Side-chain swaps in a nanobody against a Thermoprotei RNA-binding protein

The target is an RNA-binding protein from Thermoprotei, or possibly one domain of it.

Target sequence: MSEPVIIRIGKKGITNSLLNELKEVLKKRKIVKVKLLRNFRETYEIDRWKVADLLSKKLGAKVVEIRGFTIILRQTKERVSTPLKDRNRKFQQ

Starting nanobody, numbered sequentially along the chain: QVQLQESGGGSVQAGGSLRLSCVASGSPLSEYTVDWYRQAPGKQRELVAGIRNNGRANYGDFVKGRFTISRDNAKNTVYLQMDSLKPEDTAVYYCAAWKLDDYGDDYTYWGHGTQVTVSS

Predicted starting complex, target first:
Amino acid sequence: MSEPVIIRIGKKGITNSLLNELKEVLKKRKIVKVKLLRNFRETYEIDRWKVADLLSKKLGAKVVEIRGFTIILRQTKERVSTPLKDRNRKFQQ
Amino acid sequence: QVQLQESGGGSVQAGGSLRLSCVASGSPLSEYTVDWYRQAPGKQRELVAGIRNNGRANYGDFVKGRFTISRDNAKNTVYLQMDSLKPEDTAVYYCAAWKLDDYGDDYTYWGHGTQVTVSS
Repeated sequence: MSEPVIIRIGKKGITNSLLNELKEVLKKRKIVKVKLLRNFRETYEIDRWKVADLLSKKLGAKVVEIRGFTIILRQTKERVSTPLKDRNRKFQQ
Repeated sequence: QVQLQESGGGSVQAGGSLRLSCVASGSPLSEYTVDWYRQAPGKQRELVAGIRNNGRANYGDFVKGRFTISRDNAKNTVYLQMDSLKPEDTAVYYCAAWKLDDYGDDYTYWGHGTQVTVSS
């Protein structure tokens, strides 16, 4: 297995475009590393567990580990459909 | 380079308390985010609590206000006060120090771990 793809979250936060990109990576690669950049962390006063939980629910993915400011997600066997519209408002500008 | 050493683990009955210490040498912990992780046999390692270099603390939801992380920069030490312990808290607890440089590279140092055992 090659190294997981890294997707970075910056000052734009968690957009629908980012979520769609993450879904595609998980579909193809089964695992993704999400790195929370400094400008995201500073802009949103982030809570790593709440970001991980949000991503897990929106993507139907399992949180494998939170390592510093990197969240490792893996595709589950069962997909969980979650409305995206209102849930990521607090992590967007 | 940072060397980390955990202490304060042990055996307690459910409802009891323990205070873990993470003492550093080599560099000031004040430059780092310091996290506590735990790993039970056969389970994935999980992040329990973290304290940033600015003193801001964050906790996993499973903690439910039972644990408190704190920093004493004069002693180059981070503590994890664990109250209302449950058998589910049984694990090896590790401290880790994280720093991200200007190039986005992660510098991470781990302690050796301290066993916490909570009996019912």

All structures and changes in binding here are computed, not measured.

Design 1. The binder's CDR2 receives two swaps, arginine 56 to serine and tyrosine 59 to lysine. The old residues only graze the target's Glu45 and Trp49, respectively. Should the pair be adopted, the target is predicted to be held more weakly. No reliable pose emerges, and such light contacts do not explain the loss. The starting nanobody remains the parent.

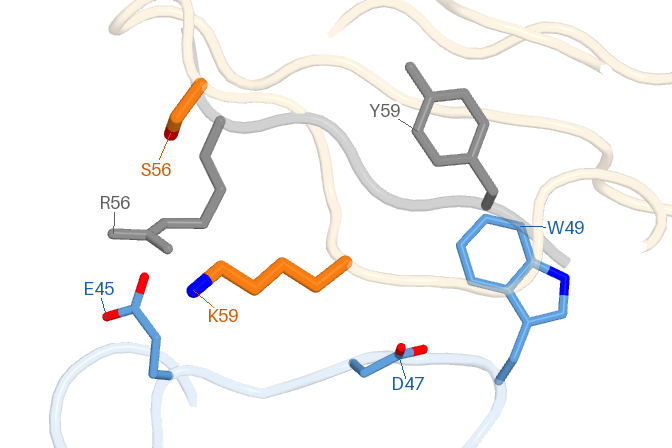
Arginine 56 to serine and tyrosine 59 to lysine, laid onto the parent's pose near target Glu45, Asp47 and Trp49, with old side chains gray, new ones orange and target residues blue. Dashes in these pictures mark polar contacts in a single prediction; the text goes by what most predictions agree on, which may be fewer bonds.

Design 2. Asparagine 58 to tryptophan in CDR2 accompanies tryptophan 98 to histidine in CDR3. Asn58 rests against the target's Trp49, and Trp98 against its Arg67 and Gly68. Predicted engagement of the target persists essentially unchanged. His98 keeps the same partners, while Trp58 also reaches target Ile46 and Asp47. The binder's Tyr37 gains contact with Arg67, but it and framework neighbor Leu47 each lose a hydrogen bond, perhaps offsetting the gains. The parent stays.

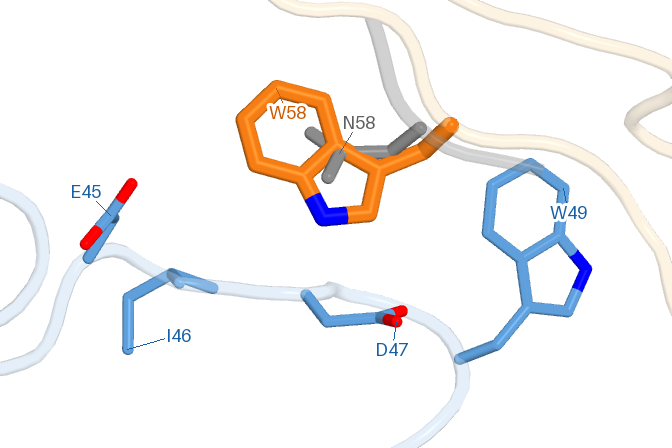
Asparagine 58 to tryptophan, with target Glu45, Ile46, Asp47 and Trp49.

Design 3. CDR3 takes aspartate 102 to serine and aspartate 106 to leucine. Asp102 brushes the target's Arg38, and Asp106 its Lys35 and Thr70. If both are introduced, the predicted verdict for binding is severe impairment. The complex cannot be modelled with confidence. Removing two negative charges beside basic target residues is a plausible cause, and the parent is kept.

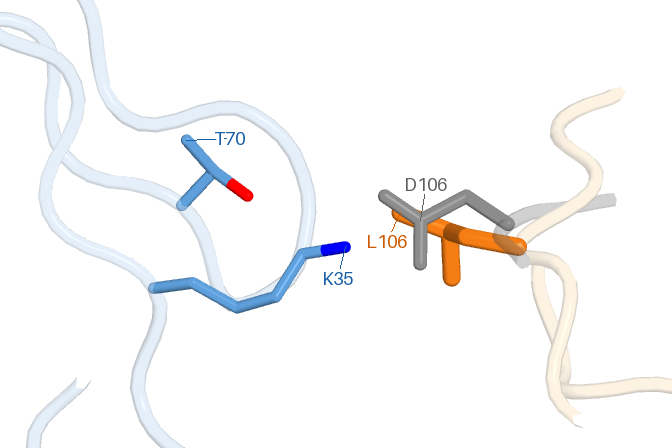
Aspartate 106 to leucine, laid onto the parent's pose, with target Lys35 and Thr70.

Design 4. The swaps are asparagine 58 to serine in CDR2 and aspartate 105 to glutamate in CDR3. Asn58 lies against the target's Trp49, while Asp105 has no steady partner. The pair renders the binder more potent at binding the target, as modelled. Ser58 lightly touches target Arg48 and Trp49, and Glu105 just reaches Lys35. A smaller residue at 58 or a longer acid at 105 could be responsible. This design becomes the parent.

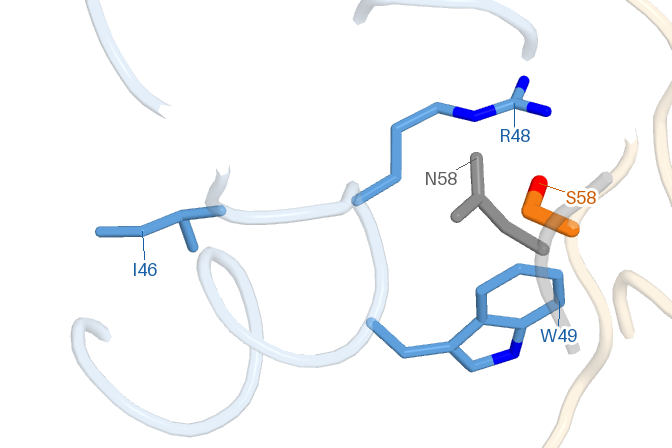
Asparagine 58 to serine, with target Ile46, Arg48 and Trp49.

Design 5. Tyrosine 103 to proline joins aspartate 106 to methionine in CDR3. Tyr103 skims the target's Arg8, and Asp106 now hydrogen-bonds to its Thr70. Should these swaps be adopted, the target is expected to be held far more weakly. No dependable pose is found. Methionine cannot reproduce the aspartate's polar contact, and proline may distort the loop. Neither is kept.

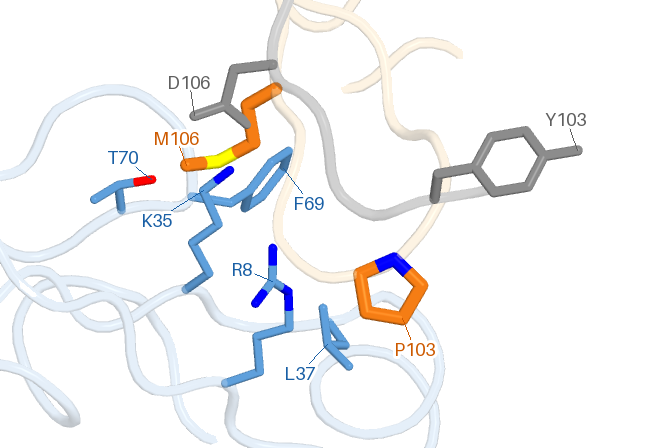
Tyrosine 103 to proline and aspartate 106 to methionine, laid onto the parent's pose, with target Arg8, Lys35, Leu37, Phe69 and Thr70.

Design 6. Tryptophan 98 to glutamate replaces a CDR3 ring that lies against the target's Gly68. Computed engagement by this variant stays about level. Glu98 keeps that contact and hydrogen-bonds to the Gly68 backbone. The binder's Leu100 gains contact with target Phe69, while its Tyr37 loses a hydrogen bond to target Ile66. The ring appears dispensable, but the parent is retained.

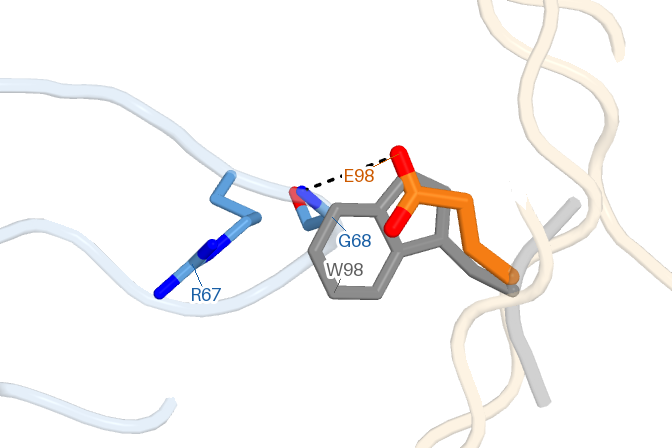
Tryptophan 98 to glutamate, with target Arg67 and Gly68.

Design 7. Aspartate 102 to glutamine neutralizes a CDR3 residue at the fringe of the target's Arg38. If it is introduced, the predicted verdict is no appreciable change. Gln102 makes glancing contact with target Leu37, Arg38 and Asn39. This charge seems unnecessary, which shifts suspicion in design 3 toward position 106. The parent stays.

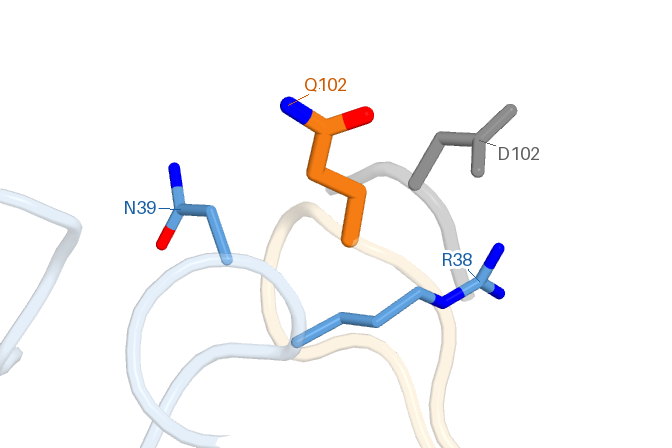
Aspartate 102 to glutamine, with target Arg38 and Asn39.

Design 8. Threonine 33 to arginine alters a CDR1 residue with no steady target contact. The swap is predicted to render the binder far less potent at binding the target. The model yields no trustworthy pose. A long, positive side chain may crowd the interface or repel the target's nearby Arg41. Thr33 is kept.

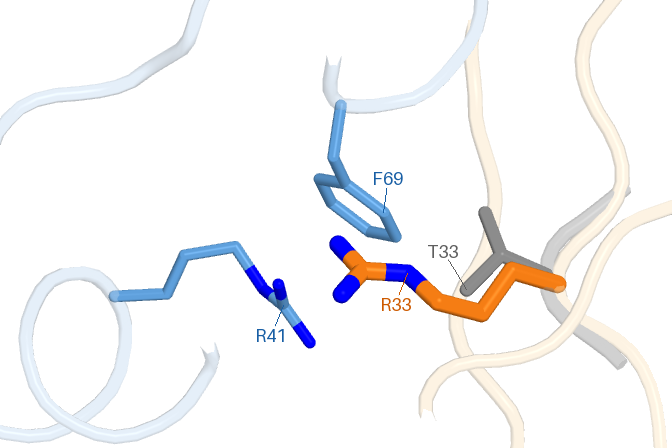
Threonine 33 to arginine, laid onto the parent's pose, with target Arg41 and Phe69.

Design 9. Threonine 33 to asparagine in CDR1 comes with glycine 50 to glutamate in CDR2. Thr33 lacks a steady partner, and Gly50 grazes the target's Arg48. Should both be adopted, the predicted hold on the target is much weaker. The binder's placement becomes uncertain. Glutamate might seem to suit an arginine, but there may be no room for a side chain at 50. Both swaps are dropped.

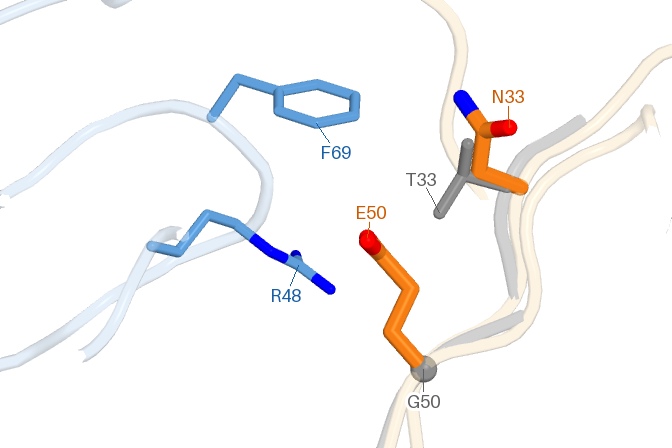
Threonine 33 to asparagine and glycine 50 to glutamate, laid onto the parent's pose, with target Arg48 and Phe69.

Design 10. Aspartate 35 to glutamate in CDR1 is combined with glutamate 105 to leucine in CDR3. Asp35 forms a salt bridge with the target's Arg48, and Glu105 brushes its Lys35. Modelled engagement wanes sharply, leaving no reliable pose. The longer acid may misalign the salt bridge, or leucine may suit the charged surroundings poorly. The parent stands.

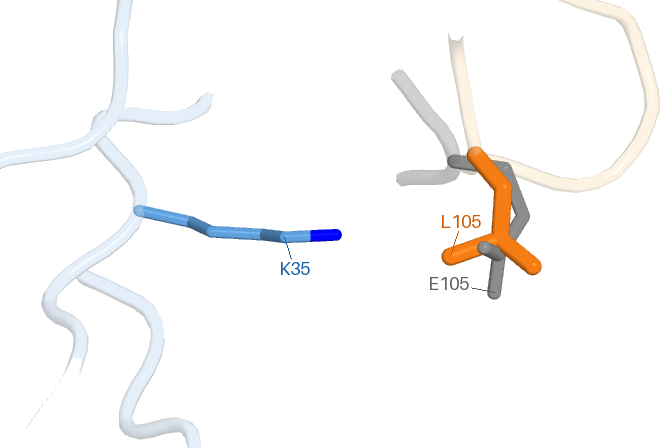
Glutamate 105 to leucine, laid onto the parent's pose, with target Lys35.

Design 11. CDR3 receives tyrosine 103 to aspartate and glutamate 105 to aspartate. The old residues lightly touch the target's Arg8 and Lys35, respectively. If the pair is introduced, the expected verdict is little or no change. Neither aspartate finds a steady partner, so both side-chain contacts seem peripheral. The parent is retained.

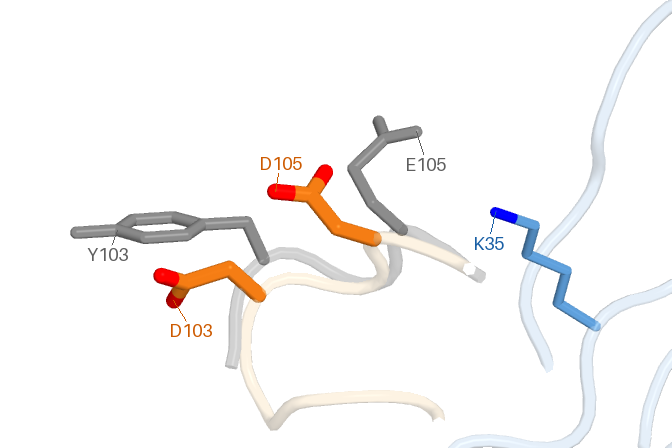
Tyrosine 103 to aspartate and glutamate 105 to aspartate, with target Lys35.

Design 12. Aspartate 106 to serine replaces the CDR3 residue that hydrogen-bonds to the target's Thr70. This renders the binder far less potent in the prediction, and no convincing pose remains. The single swap isolates position 106, where even a small polar substitute is insufficient. The carboxylate probably matters, lying near both Thr70 and the target's positive Lys35. Asp106 stays.

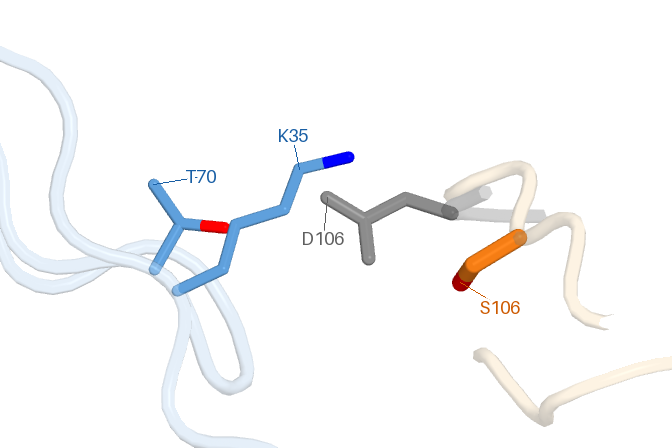
Aspartate 106 to serine, laid onto the parent's pose, with target Lys35 and Thr70.

Design 13. Threonine 33 to glutamine lengthens a CDR1 side chain that makes no lasting target contact. Should it be adopted, the target is predicted to be held about equally tightly. Gln33 just reaches the target's Phe69. Some extra length is tolerated, suggesting that arginine's charge or still greater size was the difficulty in design 8. The parent is unchanged.

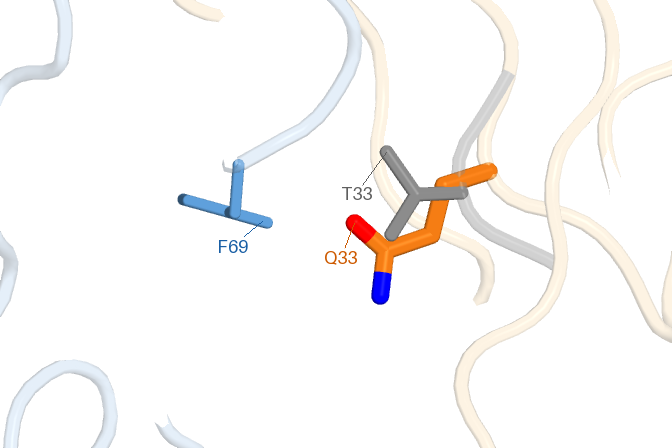
Threonine 33 to glutamine, with target Phe69.

Design 14. CDR2 takes arginine 52 to leucine and serine 58 back to asparagine. Arg52 skims the target's Phe69, and Ser58 its Arg48 and Trp49. Predicted engagement wanes. Yet Leu52 settles against Phe69, Asn58 against Trp49, and the binder's Tyr103 gains a backbone hydrogen bond with target Arg8. These contacts do not explain the decline. It fits a preference for serine at 58, though Leu52 could equally be responsible. The parent stays.

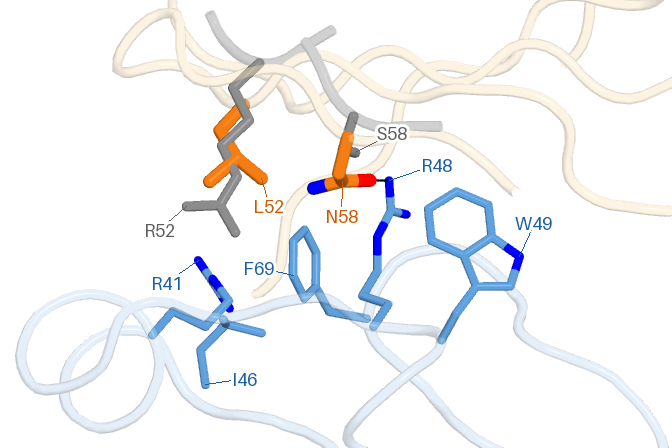
Arginine 52 to leucine and serine 58 to asparagine, with target Arg41, Ile46, Arg48, Trp49 and Phe69.

Design 15. Threonine 33 to serine removes a methyl group from a CDR1 residue without a steady partner. If it is introduced, the computed verdict is essentially no change. Ser33 likewise makes no lasting contact, so the methyl appears to contribute little. The parent is kept.

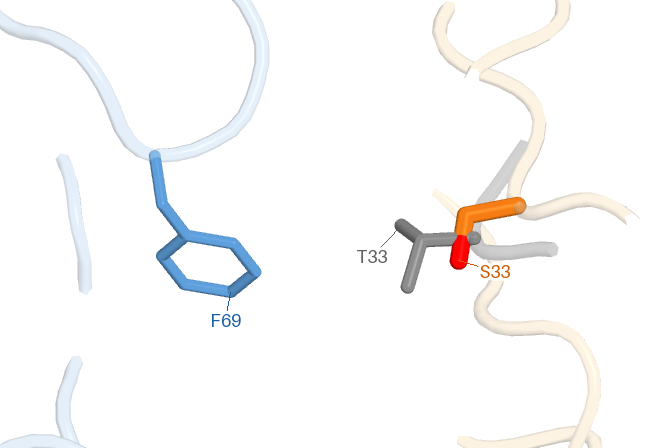
Threonine 33 to serine, with target Phe69.

Design 16. Glycine 50 to aspartate and arginine 52 to isoleucine alter CDR2, where the old residues graze the target's Arg48 and Phe69, respectively. The pair is expected to render the binder much less potent at binding the target. No pose can be assigned confidently. As in design 9, an acid at 50 may crowd the interface, although neither design isolates it. Both swaps are set aside.

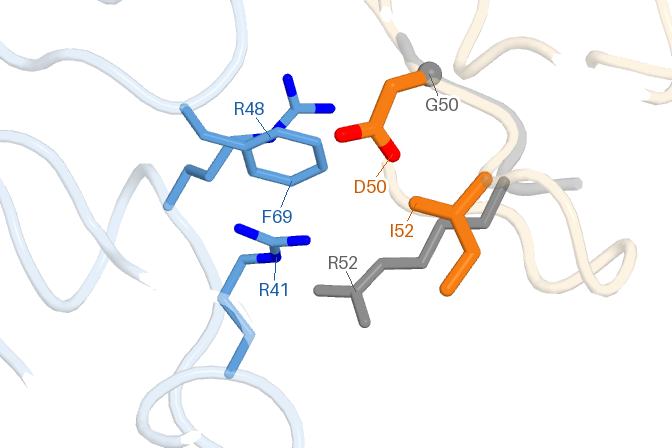
Glycine 50 to aspartate and arginine 52 to isoleucine, laid onto the parent's pose, with target Arg41, Arg48 and Phe69.

Design 17. Proline 28 to serine in CDR1 accompanies leucine 100 to proline in CDR3. Pro28 has no steady target contact, while Leu100 brushes the target's Leu36, Leu37 and Arg41. Should both be adopted, the target is predicted to be held more tightly. Ser28 finds no partner and Pro100 only skims Arg41, so contacts do not explain the gain. Proline may stiffen CDR3 in a useful shape, but either swap could contribute. This design becomes the parent.

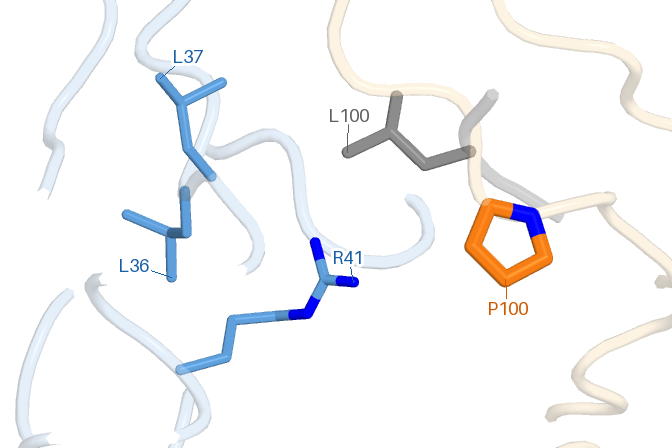
Leucine 100 to proline, with target Leu36, Leu37 and Arg41.

Design 18. Threonine 108 to isoleucine changes a CDR3 residue in faint contact with the target's Arg67. Predicted engagement intensifies. Ile108 lies against Arg67, probably because its larger nonpolar side chain suits the arginine's hydrocarbon stem. The binder's Gln44 also gains contact with target Val64, and Pro100 with Phe69. Its Arg52 leaves Phe69 and moves away from the like-charged target Arg41. The swap is carried forward.

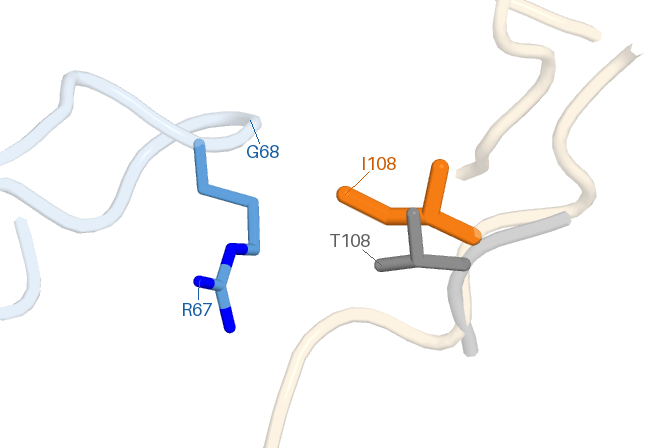
Threonine 108 to isoleucine, with target Arg67 and Gly68.

Design 18 is the best overall, carrying Ser28, Ser58, Pro100, Glu105 and Ile108. Its predicted binding is far better than that of the starting nanobody, though the modelled interface is only moderately certain.

Final sequence: QVQLQESGGGSVQAGGSLRLSCVASGSSLSEYTVDWYRQAPGKQRELVAGIRNNGRASYGDFVKGRFTISRDNAKNTVYLQMDSLKPEDTAVYYCAAWKPDDYGEDYIYWGHGTQVTVSS

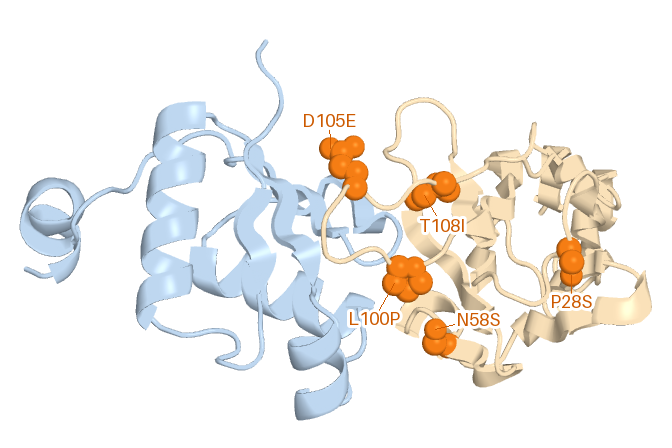
The final complex, with the target pale blue, the binder pale orange and side chains that differ from the start as orange spheres.

The predictions favor a binder that meets this basic surface with well-placed acids. Asp106, which pairs with target Lys35 in the final model, has the clearest support. The binder's Asp35 bridges to target Arg48, and Asp102 to Arg41, though glutamine was tolerated at 102 in an earlier parent. The CDR3 backbone adds hydrogen bonds at positions 101, 102 and 104.

Around the target's Arg67, Gly68 and Phe69, the predictions favor nonpolar contact from Ile108, supported by Pro100, Trp110 and the more replaceable Trp98. The framework, never varied here, carries much of the remainder. Tyr37 hydrogen-bonds to the target backbone at Ile66 and Gly68, Gln44 to Lys62, and Arg45 pairs with Glu65, while Leu47 lies against Arg48, Trp49 and Ile66.

The predictions argue against losing the acid at 106 or placing arginine at 33, where threonine, serine and glutamine all serve. More tentatively, since these swaps came in pairs, they favor serine at 58 and keeping Asp35, Gly50 and Arg52.